Client: The target is a putative anti-sigma factor antagonist from unclassified bacteria: MELMIERDGARVNIKPEEEIHFDNYKEVEAAIVKEIEAGATEVSLDLSNVTTLYSMTLGMFNKIAAAISEKGGRFVLTNINSDIRKVMKATRLDKIITVR

The starting nanobody, numbered sequentially, is: QVQLQESGGGLVQAGGSLRLTCALSERNYTILLIGWFRQPPGKEREFVASLLVKSNKLHYTDSVKGRFTISRDNAENTLYLQMNSLKTEDTAVYYCAADAYPPSEKDQMSLYWGQGTQVTVSS

A model of the two together, with the target as the first chain:
């Protein structure tokens, strides 16, 4: 999967160039974890190419949010559609993940 | 609760074909995605193929593209996996799965699994 990564100090923006599916979500997870381990204090995931979140994606987001919070950072989602926004609210992930 | 039951597994020689069937037995859930996963001996469960219900978009893992075909019979609420040109590395327990919403907002979206069916490809 192609990922666009832009770094500005301790802030990192990651944009998947395609949908996040069962066979590629671990690549997205690994990219985010690598930035957290390298000292990123904010990781933004741009979901403009993502129309649907699946249960494994939500599980991944929960683990990432916990991991970066332990280091005093934050996980941010940007450019989400209305369906994803509803899912984030229903699962209460909007309480631990910033949505812009 | 969504219930899934796989069938059609068995022993087949390399180059052969097999068709797996998955029956859904629950109603009133919104199925977002249905698909097939497999667990090879001594390895983690891995993705094989999926169908996104709303858009009918299909997705296959690279190792099965051109050989496997996922399809659905809406009238019988049944998912199929046609496996052609089978290789010994396709040996695994195959699982049907569905990502589904229950009818109540208080319940969570969940991935539901069948119990699995063994596929063994001999050389």

Consultant: All structures and outcomes here are computed, not measured, and real binding may differ.

Client: The binder's Ser110, in CDR3, grazes target Ser55. Is S110A a gain or a loss for binding?

Consultant: Seemingly neither; a predicted wash. Alanine grazes Ser55 too, so the hydroxyl probably contributes little.

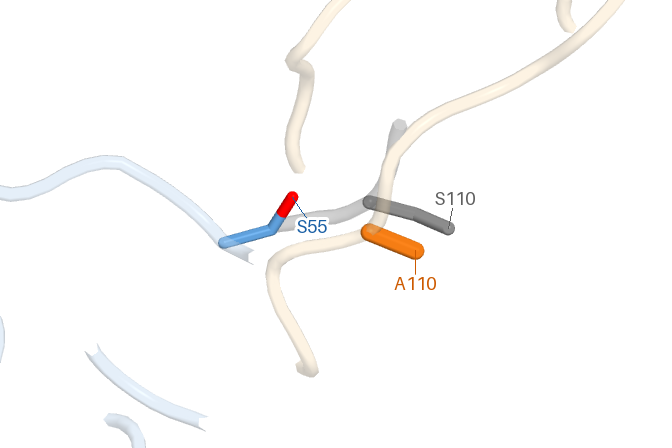
S110A beside target Ser55, with the old side chain gray, the new one orange and the target's residues blue. In every panel, a dashed line is a polar contact in that particular model; the text counts only contacts that most of the models share.

Client: Is binding better after S110D, at that same serine?

Consultant: No, it's predicted to be worse, with no reliable pose. A charge may be unwelcome where serine and alanine both fit.

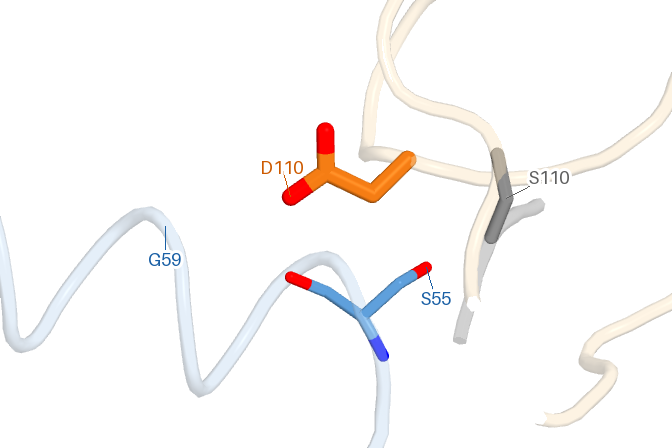
S110D overlaid on the earlier pose, near target Ser55 and Gly59.

Client: Asp107, in CDR3, has no stable contact with the target. Does D107Y leave binding intact?

Consultant: Yes, and the prediction improves greatly, making this the incumbent. Tyr107 lies against the target's helical Lys86, Val87 and Ala90, while binder Met109 gains contact with Ser55. The ring probably covers a nonpolar patch that aspartate left unused.

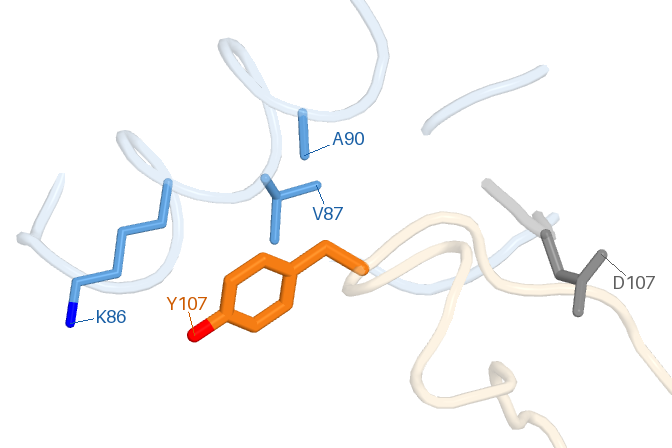
D107Y with target Lys86, Val87 and Ala90, the old binder overlaid on the new pose.

Client: Asp99, in CDR3, hydrogen-bonds to target Ser55, including its backbone. With D99Q alone, would binding remain the same?

Consultant: No, it would be expected to fall sharply, and no dependable pose emerges. Those bonds may need aspartate's short reach or its charge.

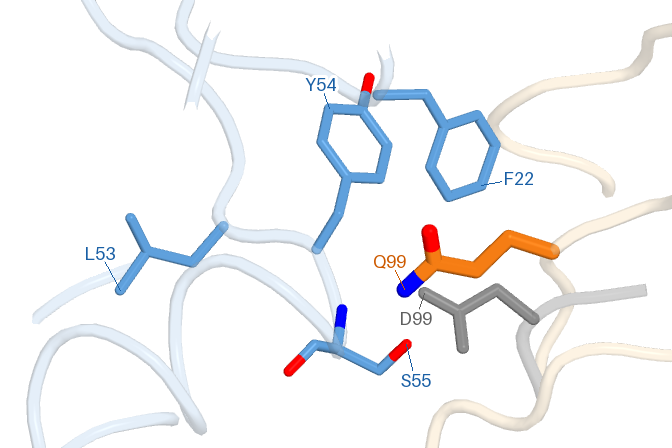
D99Q near target Phe22, Leu53, Tyr54 and Ser55.

Client: Leu32, in CDR1, brushes target Thr52 and Leu53. Is binding lower or higher after L32G?

Consultant: Much lower, as modelled. Glycine only skims target Tyr54 and, despite new contacts elsewhere, binder Tyr107 loses Lys86 and Ala90. Flexible glycine may loosen the loop and shift the fit.

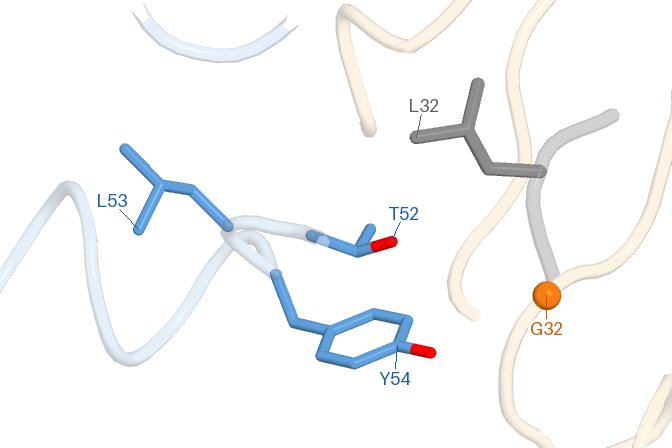
L32G near target Thr52, Leu53 and Tyr54.

Client: Leu33, in CDR1, touches target Phe22 and Tyr54; Met109 touches Tyr54, Ser55 and Leu58; Ser110 grazes Ser55. Which way does L33E+M109P+S110V shift affinity?

Consultant: Upward, in the prediction, so this becomes the incumbent. Glu33 keeps leucine's contacts and adds hydrogen bonds to target His21 and the Phe22 backbone, though binder His59 loses target Asp23. Pro109 and Val110 touch what their predecessors did. The new bonds or a stiffer CDR3 could help, but no single mutation can take the credit.

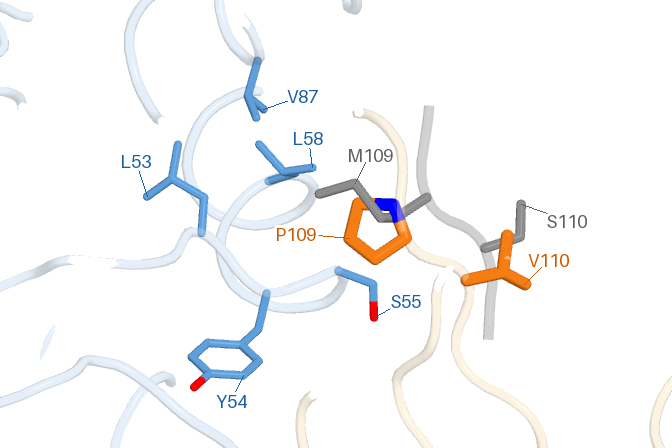
M109P+S110V with target Leu53, Tyr54, Ser55, Leu58 and Val87.

Client: Leu52, in CDR2, rests against target His21 and Tyr54. Would you call L52I a gain or a loss?

Consultant: Seemingly a loss, by the prediction. Isoleucine keeps His21 but loses Tyr54, and binder Tyr107 slips off Ala90. Leucine's shape apparently spans the two rings better.

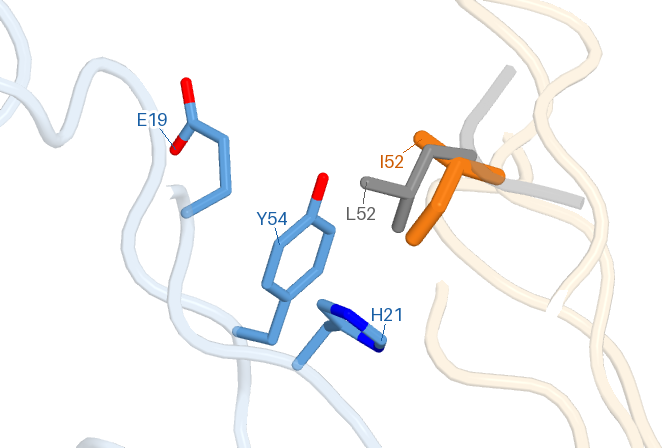
L52I near target Glu19, His21 and Tyr54.

Client: In this incumbent, Asp99 bonds to target Ser55 and touches Phe22 and Tyr54. Is binding better after D99Q here?

Consultant: No, it's again predicted to be far worse. Glutamine keeps those contacts and even bonds to the target's Met56 backbone, while binder Trp113 loses Met56. The contacts hardly explain so large a drop; aspartate's charge may matter.

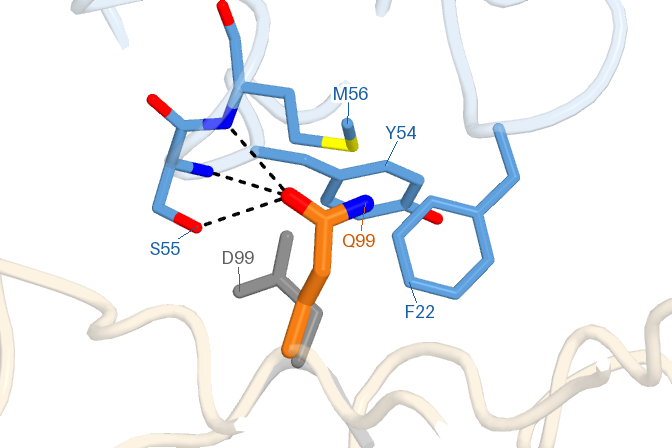
D99Q with target Phe22, Tyr54, Ser55 and Met56.

Client: Pro109 sits against target Tyr54, Ser55 and Leu58. Does P109L leave binding intact?

Consultant: No, it severely impairs predicted binding. Leucine keeps only Tyr54, and binder Tyr107 and Gln108 lose Ala90 and Thr91. Methionine reached the same residues as proline, so leucine's branched shape may be the trouble.

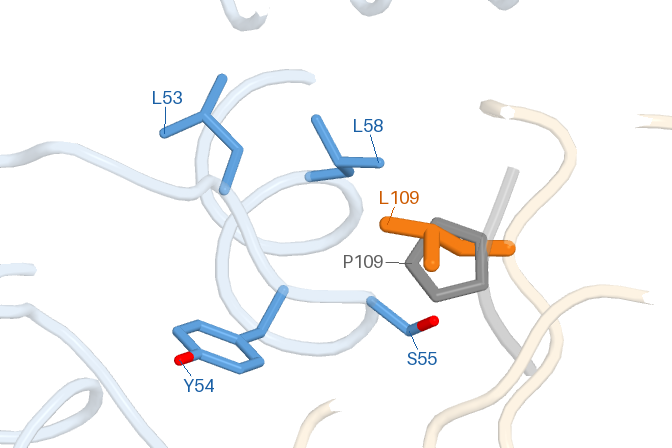
P109L near target Leu53, Tyr54, Ser55 and Leu58.

Client: Leu32 now touches target Tyr54. In CDR2, Ser50 skims target His21 and Phe22, and Lys54 skims Thr51 and Thr52. Would binding stay the same with L32I+S50Q+K54F?

Consultant: No, a steep decrease is expected, with no credible pose. Crowding is plausible, but the blame can't be assigned to one mutation.

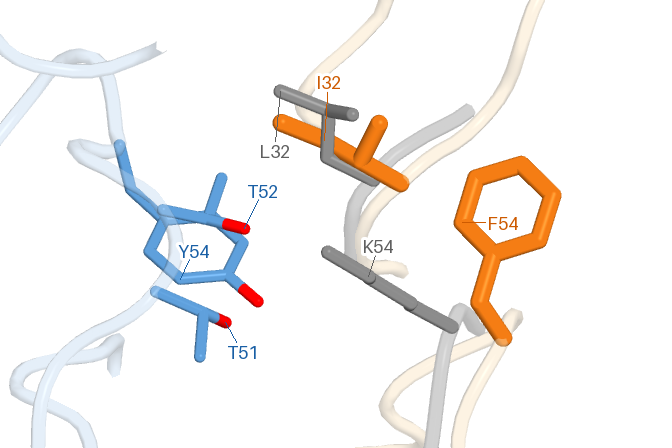
L32I+K54F overlaid on the earlier pose, near target Thr51, Thr52 and Tyr54.

Client: Gly35, in CDR1, lightly touches target Phe22. Is binding lower or higher after G35D?

Consultant: Far lower in the model, which finds no settled pose. Glycine probably leaves room for the ring, and aspartate would bury a charge beside it.

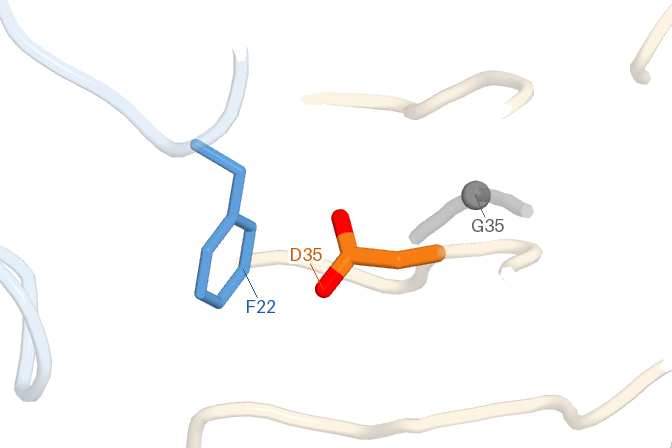
G35D beside target Phe22.

Client: Back to Ser50, at the edge of target His21 and Phe22. Which way does S50I alone move affinity?

Consultant: Downward; predicted affinity drops. Ile50 meets Phe22 and binder Lys54 gains a salt bridge to target Asp83, but Glu33 loses its bonds to His21 and the Phe22 backbone. The added bulk seems to displace a more useful polar contact.

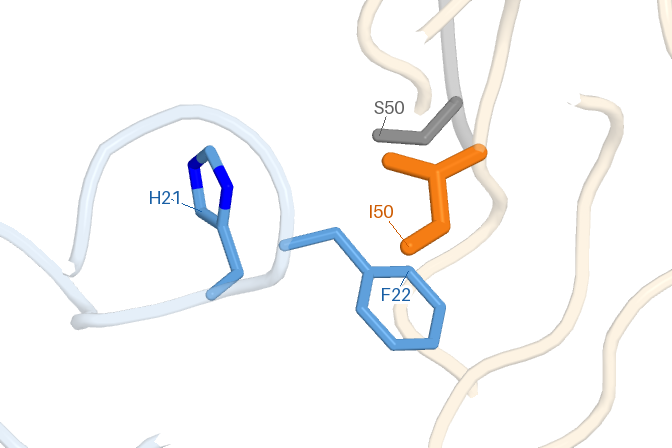
S50I with target His21 and Phe22.

Client: Ile34, in CDR1, only brushes target Phe22. Is I34L a gain or a loss?

Consultant: Seemingly neither, so the incumbent stays. Leucine brushes Phe22 likewise, and some CDR3 contacts shift without changing the predicted binding much. This side chain probably points into the nanobody's core.

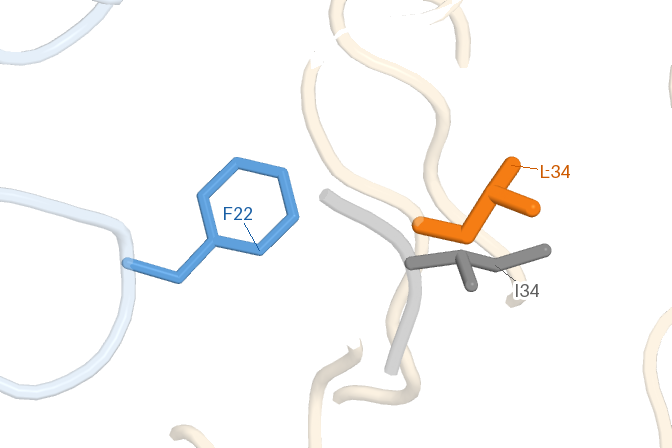
I34L near target Phe22.

Client: Leu52 touches target His21 and Tyr54, Val110 grazes Ser55, and Leu111, in CDR3, touches Phe22 and Met56. Is binding better after L52W+V110S+L111V?

Consultant: No, it's computed to be much worse. Trp52 keeps His21 but trades Tyr54 for Glu19, and Ser110 still grazes Ser55. Val111 keeps Met56, loses Phe22 and bonds to Ser55 through its backbone. Tryptophan loses Tyr54 as isoleucine did, which makes it a suspect, though this mutant doesn't isolate it.

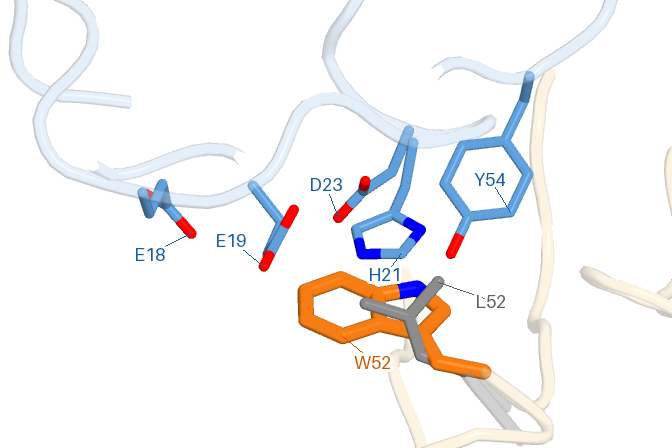
L52W with target Glu18, Glu19, His21, Asp23 and Tyr54.

Client: Does D99V, replacing the aspartate bonded to target Ser55, leave binding intact?

Consultant: No, the predicted damage is large, and the pose is uncertain. Valine's side chain can't hydrogen-bond. Since glutamine also fares badly, the site seems to need a short, charged acceptor.

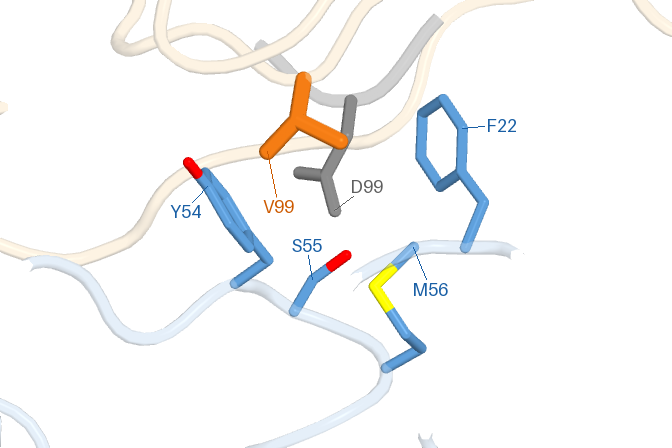
D99V near target Phe22, Tyr54, Ser55 and Met56.

Client: Leu111 contacts target Phe22 and Met56. If L111V were the only difference, would binding remain the same?

Consultant: No, it's expected to increase, and this becomes the incumbent. Valine keeps both contacts, and the backbones of binder Pro109 and Val110 now bond to Ser55, though Pro109 loses Tyr54. The smaller side chain may let CDR3 settle closer. The earlier triple mutant's loss thus probably stems from L52W, V110S or the combination.

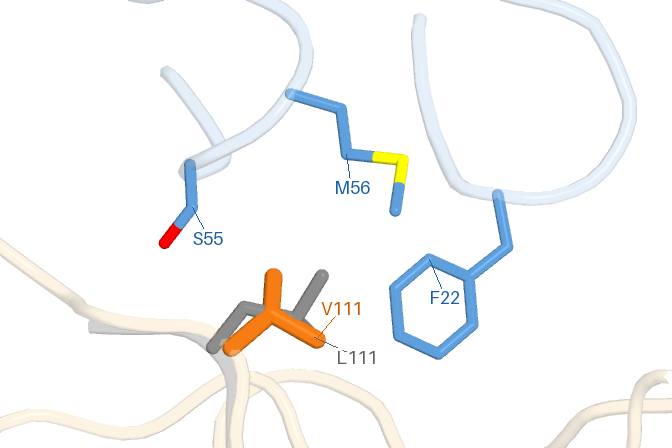
L111V with target Phe22, Ser55 and Met56.

Client: Which design is best overall?

Consultant: The one carrying L33E+M109P+S110V together with D107Y and L111V. It has a confidently modelled interface and is predicted to bind far better than the start: QVQLQESGGGLVQAGGSLRLTCALSERNYTILEIGWFRQPPGKEREFVASLLVKSNKLHYTDSVKGRFTISRDNAENTLYLQMNSLKTEDTAVYYCAADAYPPSEKYQPVVYWGQGTQVTVSS

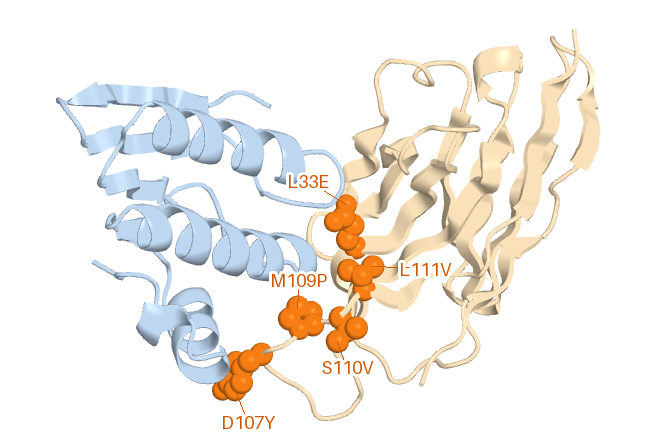
The final complex, target pale blue and binder pale orange, with side chains that differ from the start as orange spheres.

Client: What does this target want from a binder?

Consultant: The predictions favor a mostly nonpolar cradle for target Phe22, with binder Phe37, Phe47, Ala97 and Val111 around it and small residues at 35 and 50. Target Ser55 wants hydrogen bonds, from Asp99 and the CDR3 backbone. The helical patch at Lys86, Val87 and Ala90 suits an aromatic ring like Tyr107. Binder Leu32 and Leu52 cover target Tyr54, Glu33 bonds to His21 and the Phe22 backbone, and Pro109 meets Leu58, though Glu33 and Pro109 arrive only as a group with Val110.

The predictions argue against glutamine or valine at binder position 99, aspartate at 35 or 110, bulk at 50, glycine at 32, leucine at 109, and swaps at 52 that give up target Tyr54.